The target is the coat protein from Chitinophagaceae.

Target sequence: MGRIRKGVLGGFSGTVGTVVGSNWKGIEYMRSLPTIKKKRISSQKQLQQQARFAVANRFIRSMSDLYMLTYDDPAANETGVNSALSDVLKRAVVGTYPSFSILYNLVYVSRGSLHNASTANATAEAGAVIRFNWVNTEGSIGKESPNDRVILVAYSSEFNRAVYRKGALRSALTDTLSVPGFVGESLHTWITFLSEDEQDYADSLYTGQIDIQV

Starting minibinder sequence: MEEAKKALREAYKKIYNASFEVMMDLGDEEKEEKYDKLLEELVEVVIKKVPEEKKEKYLKVILEMAEGKYGEYFGFIMNKSEFMEKLEEFLS

Every structure and binding outcome described here is a computed prediction, not a measurement.

The first trial makes the swap M24Y in helix 1 of the binder, and the predicted affinity for the target rises. The methionine touches only target F53, whereas the tyrosine lies against target F53, N57 and L85 and forms a hydrogen bond to N82. This patch mixes hydrophobic side chains with amides, so it plausibly suits an aromatic ring tipped with a hydroxyl. Although the binder shifts and its K69 loses a backbone hydrogen bond to target K45, the variant becomes the baseline.

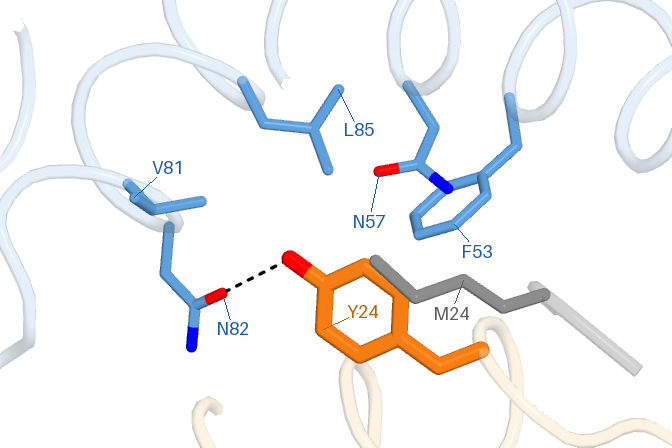
M24Y beside target F53, N57, V81, N82 and L85, with the old side chain in gray, the new one in orange and target residues in blue. Here and below, any dashes link polar atoms that lie close in one sampled model; the discussion ignores those that don't recur across predictions.

The second trial pairs Y24M with L59F in helix 3, and this variant is expected to lose a great deal of affinity. Binder position 24 falls back to touching target F53 alone, while position 59 moves from target W24 to G26. Undoing the tyrosine's contacts probably accounts for part of the loss, but the share due to L59F cannot be separated cleanly. Neither swap is kept.

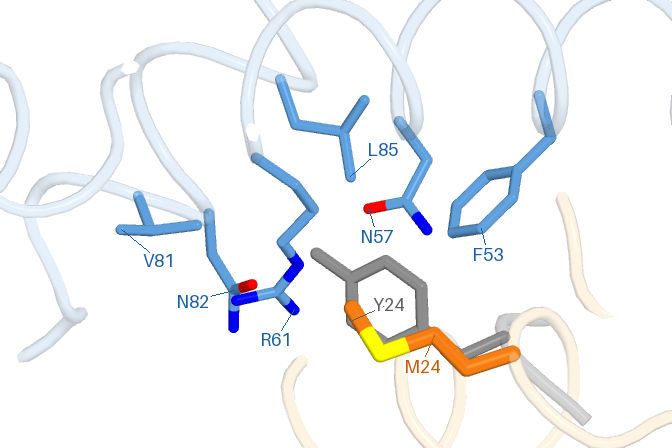
Y24M with target F53, N57, R61, V81, N82 and L85.

In the third trial, I47M in helix 2 and E52L in helix 3 leave modelled engagement of the target comparable to the baseline. Neither binder position holds a persistent contact with the target before or after the swaps, so the new side chains appear to have little to act on. The baseline stands.

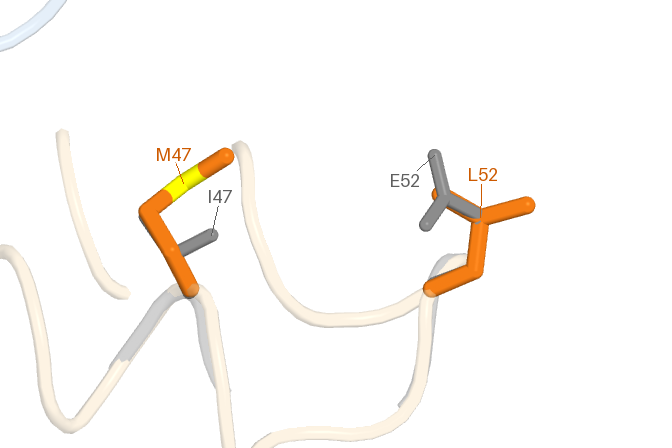
I47M and E52L, with the old binder laid onto the new pose and no target residue near enough to draw.

The fourth trial, F74M in helix 4, seems to enhance the predicted affinity. The methionine rests against target Q49, F53 and L89, just as the phenylalanine does, so the contacts alone do not explain the gain. A flexible hydrophobic chain may simply fit this surface more easily than a rigid ring. F74M joins the baseline.

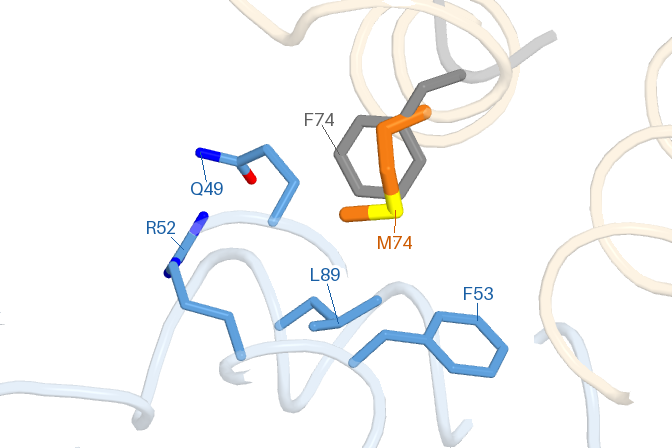
F74M with target Q49, R52, F53 and L89.

The fifth trial combines F20Y, L26T and E72Y, which together are computed to be neutral for binding. Binder Y20 keeps the packing against target F53, N82 and L85, giving up S86 but adding a hydrogen bond to the N82 backbone. In the binder's loops, T26 still touches target Q50, and Y72 settles against target T35, R40 and Q46, where the glutamate only grazes the surface. The added contacts bring no net benefit, and the swaps are dropped.

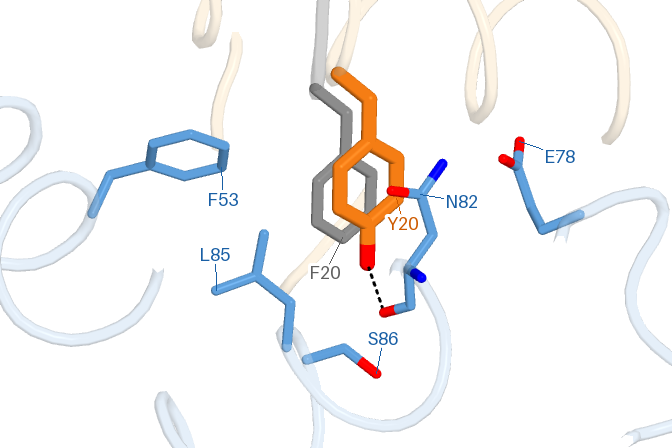
F20Y with target F53, E78, N82, L85 and S86.

With Y24M and L91A, in the sixth trial, the predicted affinity falls. Binder M24 touches target F53 and R61 but lacks the tyrosine's packing on N57 and L85 and its hydrogen bond to N82. Binder position 91, in helix 4, has no lasting target contact in either form. Position 24 is thus the likelier cause, though an effect of L91A on the binder's own fold is possible. The baseline is retained.

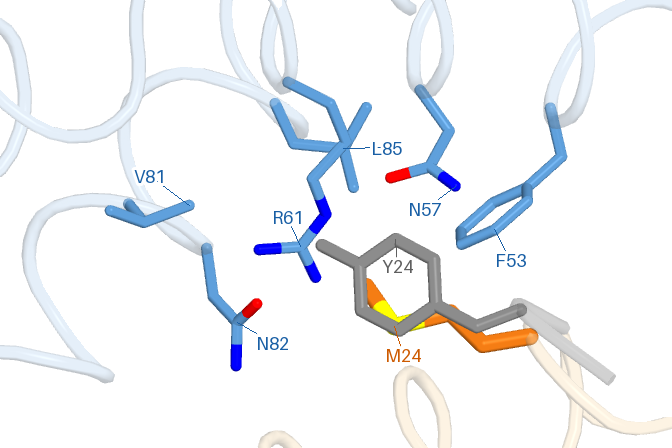
Y24M among target F53, N57, R61, V81, N82 and L85.

The variant in the seventh trial, carrying K13Q in helix 1 and Y73F in the loop before helix 4, is expected to gain affinity. Binder K13 merely leans on target N77, while the glutamine also forms hydrogen bonds to the N77 backbone and to target E78. An amide can both donate and accept such bonds, which may suit this polar target loop. Binder F73 meets target R40, where the baseline tyrosine has no stable contact, and binder Y24 gains packing on target N82. This trial cannot divide the credit, and both swaps are carried forward.

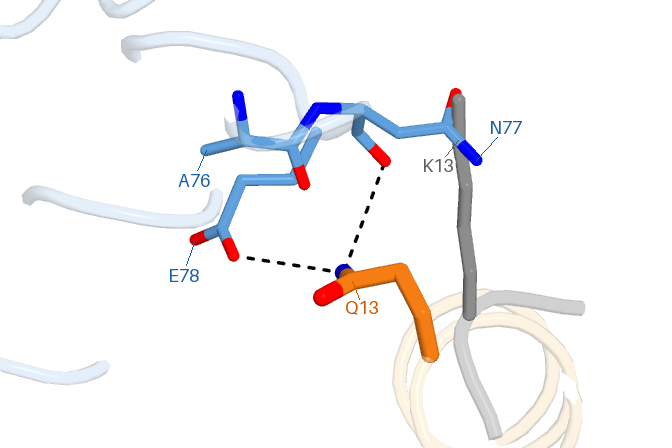
K13Q with target A76, N77 and E78.

In the eighth trial, the effect of K80I in helix 4 is to reduce modelled engagement of the target. The lysine forms a salt bridge with target E78, whereas the isoleucine only brushes target K90. A hydrophobic side chain cannot pair with a carboxylate, and the missing charge pair is the probable cause. The binder keeps K80.

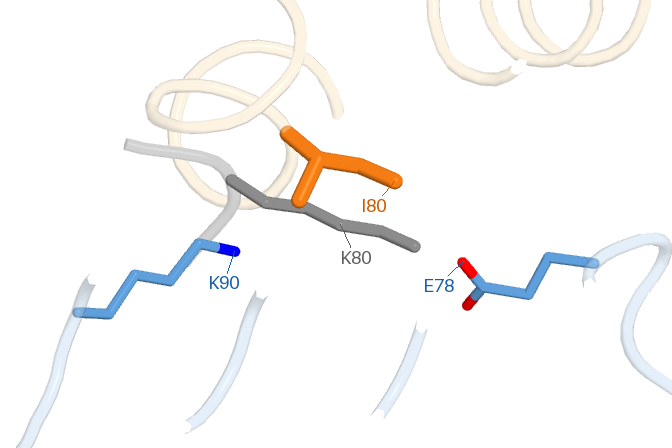
K80I with target E78 and K90.

The ninth trial, E52V in helix 3, seems to leave the predicted affinity intact. Like the glutamate and the leucine tried earlier, the valine finds no regular partner on the target, which suggests that this binder position matters little to the interface. The swap is not adopted.

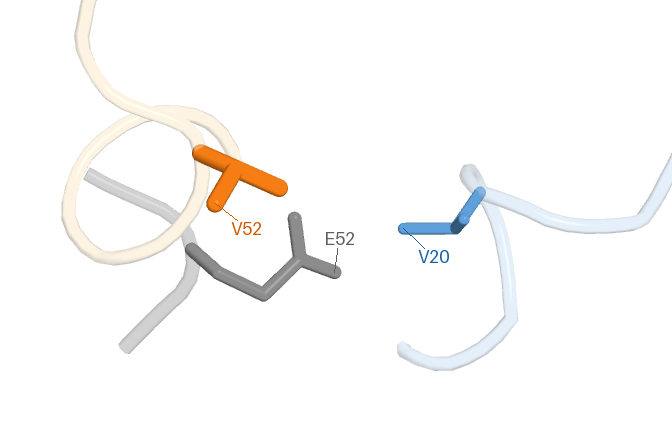
E52V with target V20.

The tenth trial joins L63E and M65I in helix 3 with the reversion F73Y, and the set is computed to be favorable for binding. Binder E63 lies against target L9 as the leucine does, and position 65 remains without a consistent target contact. Binder Y73 forms a hydrogen bond to target R40 in place of simple packing, and in the shifted pose binder I47 reaches target V16. These modest changes single out no one swap, and all three enter the baseline.

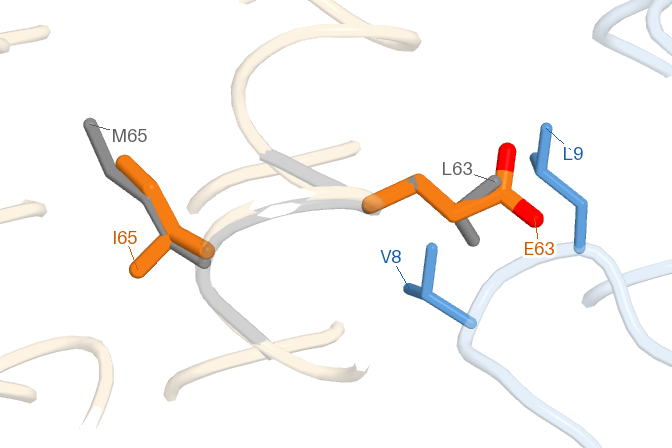
L63E and M65I with target V8 and L9, the old binder laid onto the new pose.

With Q13K, Y24M and L59F, in the eleventh trial, the predicted affinity falls sharply. Binder position 13 loses its hydrogen bonds to target N77 and E78, and position 24 is again left with target F53 alone. Binder F59 picks up target K25 and G26, evidently without compensating. Weakening two anchors on helix 1 at once could explain the size of the loss, and the baseline is unchanged.

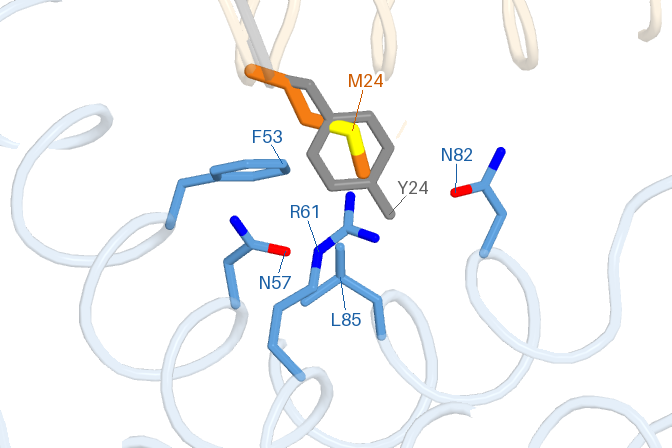
Y24M with target F53, N57, R61, N82 and L85, the old binder laid onto the new pose.

The twelfth trial places Y16F, F20Y and Y24A along helix 1, and the variant is expected to lose much affinity. Lacking a hydroxyl, binder F16 gives up the hydrogen bond to target E78 and rests on N82 instead. Binder A24 scarcely reaches target Q50 and F53, while binder Y20 forms a hydrogen bond to target N57, previously a partner of binder Y24. The binder's Q13 also loses its hold on target N77 and E78, so the disturbance seems to spread along the helix. All three swaps are discarded.

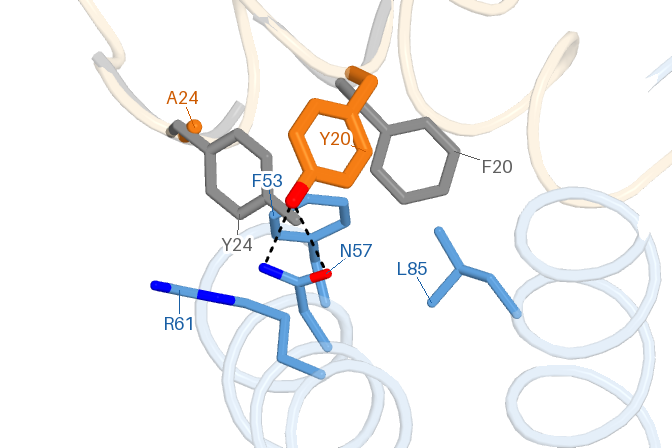
F20Y and Y24A with target F53, N57, R61 and L85, the old binder laid onto the new pose.

In the thirteenth trial, Q13K alone greatly reduces modelled engagement of the target. The lysine only skims target N77 and makes none of the glutamine's hydrogen bonds. As the pose moves, binder N17 loses its bond to the target N77 backbone and binder M23 leaves target Q50. Despite the nearby negative charge of target E78, a well-placed amide appears to serve better here than a positive charge. The binder keeps Q13.

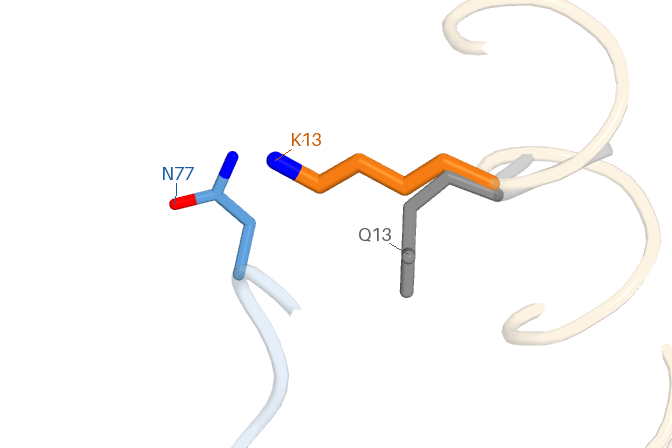
Q13K with target N77, the old binder laid onto the new pose.

The fourteenth trial, Y73F alone, seems to preserve the predicted affinity. The ring stays against target R40 without the hydrogen bond, and binder I47 parts from target V16, so neither lost contact looks essential. By inference, the gain in the seventh trial owes more to K13Q, and that in the tenth to L63E, M65I or both. Y73 stays in the baseline.

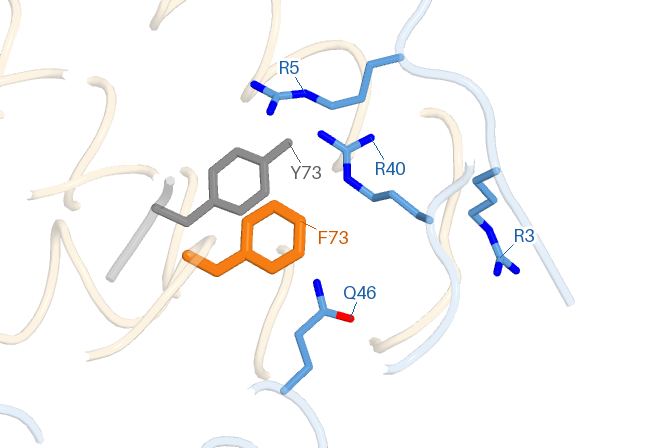
Y73F with target R3, R5, R40 and Q46.

The fifteenth trial, M23A in helix 1, is computed to be unfavorable for binding. The methionine spans target Q50 and F53, but the alanine reaches only F53. Binder I47 again leaves target V16, yet the preceding trial tolerates that, so the shorter side chain's poorer coverage of the target helix is the more plausible cause. M23 is retained.

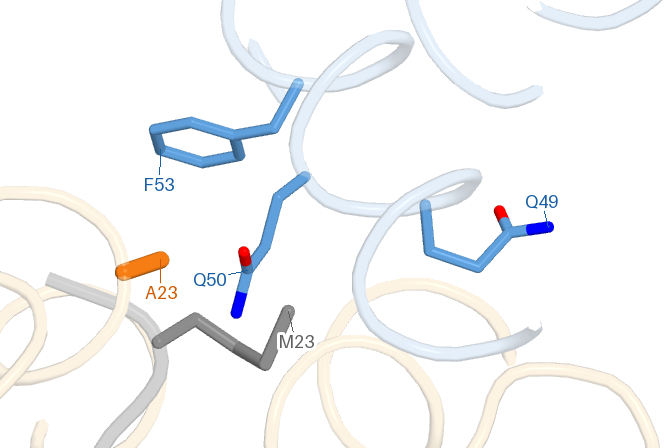
M23A with target Q49, Q50 and F53.

With Y24S, E67L and Y73W, in the sixteenth trial, the predicted affinity falls. Binder S24 hardly meets target F53 and N57 and makes no bond to N82, suggesting that a hydroxyl needs the ring to carry it there. In helix 3, binder E67 touches target G7 and forms hydrogen bonds to the target V8 backbone and, through its own backbone, to target K45; the leucine exchanges these for packing on target I36. Binder W73 lies against target R40. The loss cannot be assigned to one swap, and none is kept.

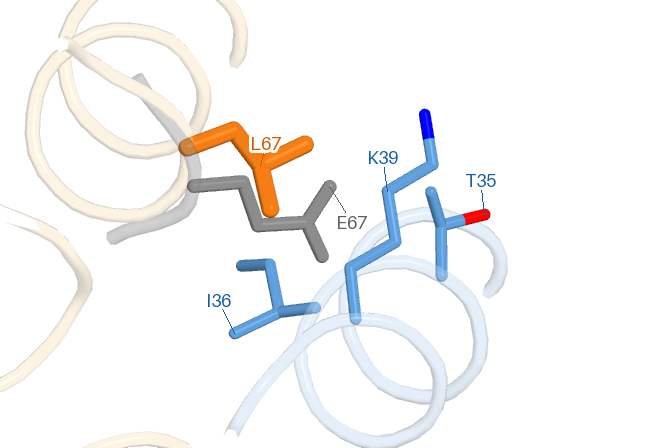
E67L with target T35, I36 and K39, the old binder laid onto the new pose.

The best design overall is the baseline set in the tenth trial, which differs from the start by K13Q, M24Y, L63E, M65I and F74M. It is predicted to bind far better than the starting design, and its interface is modelled with confidence.

Final sequence: MEEAKKALREAYQKIYNASFEVMYDLGDEEKEEKYDKLLEELVEVVIKKVPEEKKEKYLKVIEEIAEGKYGEYMGFIMNKSEFMEKLEEFLS

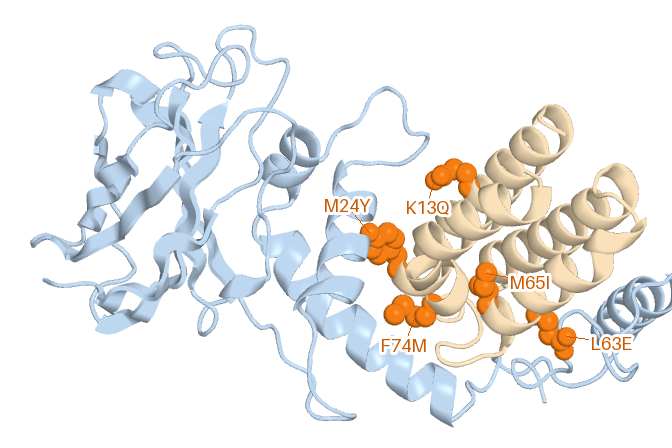
The whole final complex, with the target in pale blue, the binder in pale orange and the side chains that differ from the start as orange spheres.

The predictions favor a binder that covers the target's helical patch around F53, L85 and L89 with sizeable hydrophobic side chains. Binder position 24 does best with tyrosine, which both packs there and bonds to target N82. Methionine is preferred to alanine at binder position 23 and to phenylalanine at 74, and the binder's F20, I77 and M78 complete this surface, though none is tested alone.

Around that patch, the predictions favor specific polar partners. The target's N77 and E78 are best served by glutamine at binder position 13 and lysine at 80, accompanied by binder Y16 and N17. Target R40 pairs with the binder's acidic E32, D36 and E72 and accepts either tyrosine or phenylalanine at binder position 73. Binder E63 and I65 are supported only as a pair, for reasons the contacts leave unclear. The changes to avoid in the binder are lysine at 13, smaller side chains at 23 or 24, and a hydrophobic replacement at 80, while hydrophobic swaps at 52 offer no predicted return.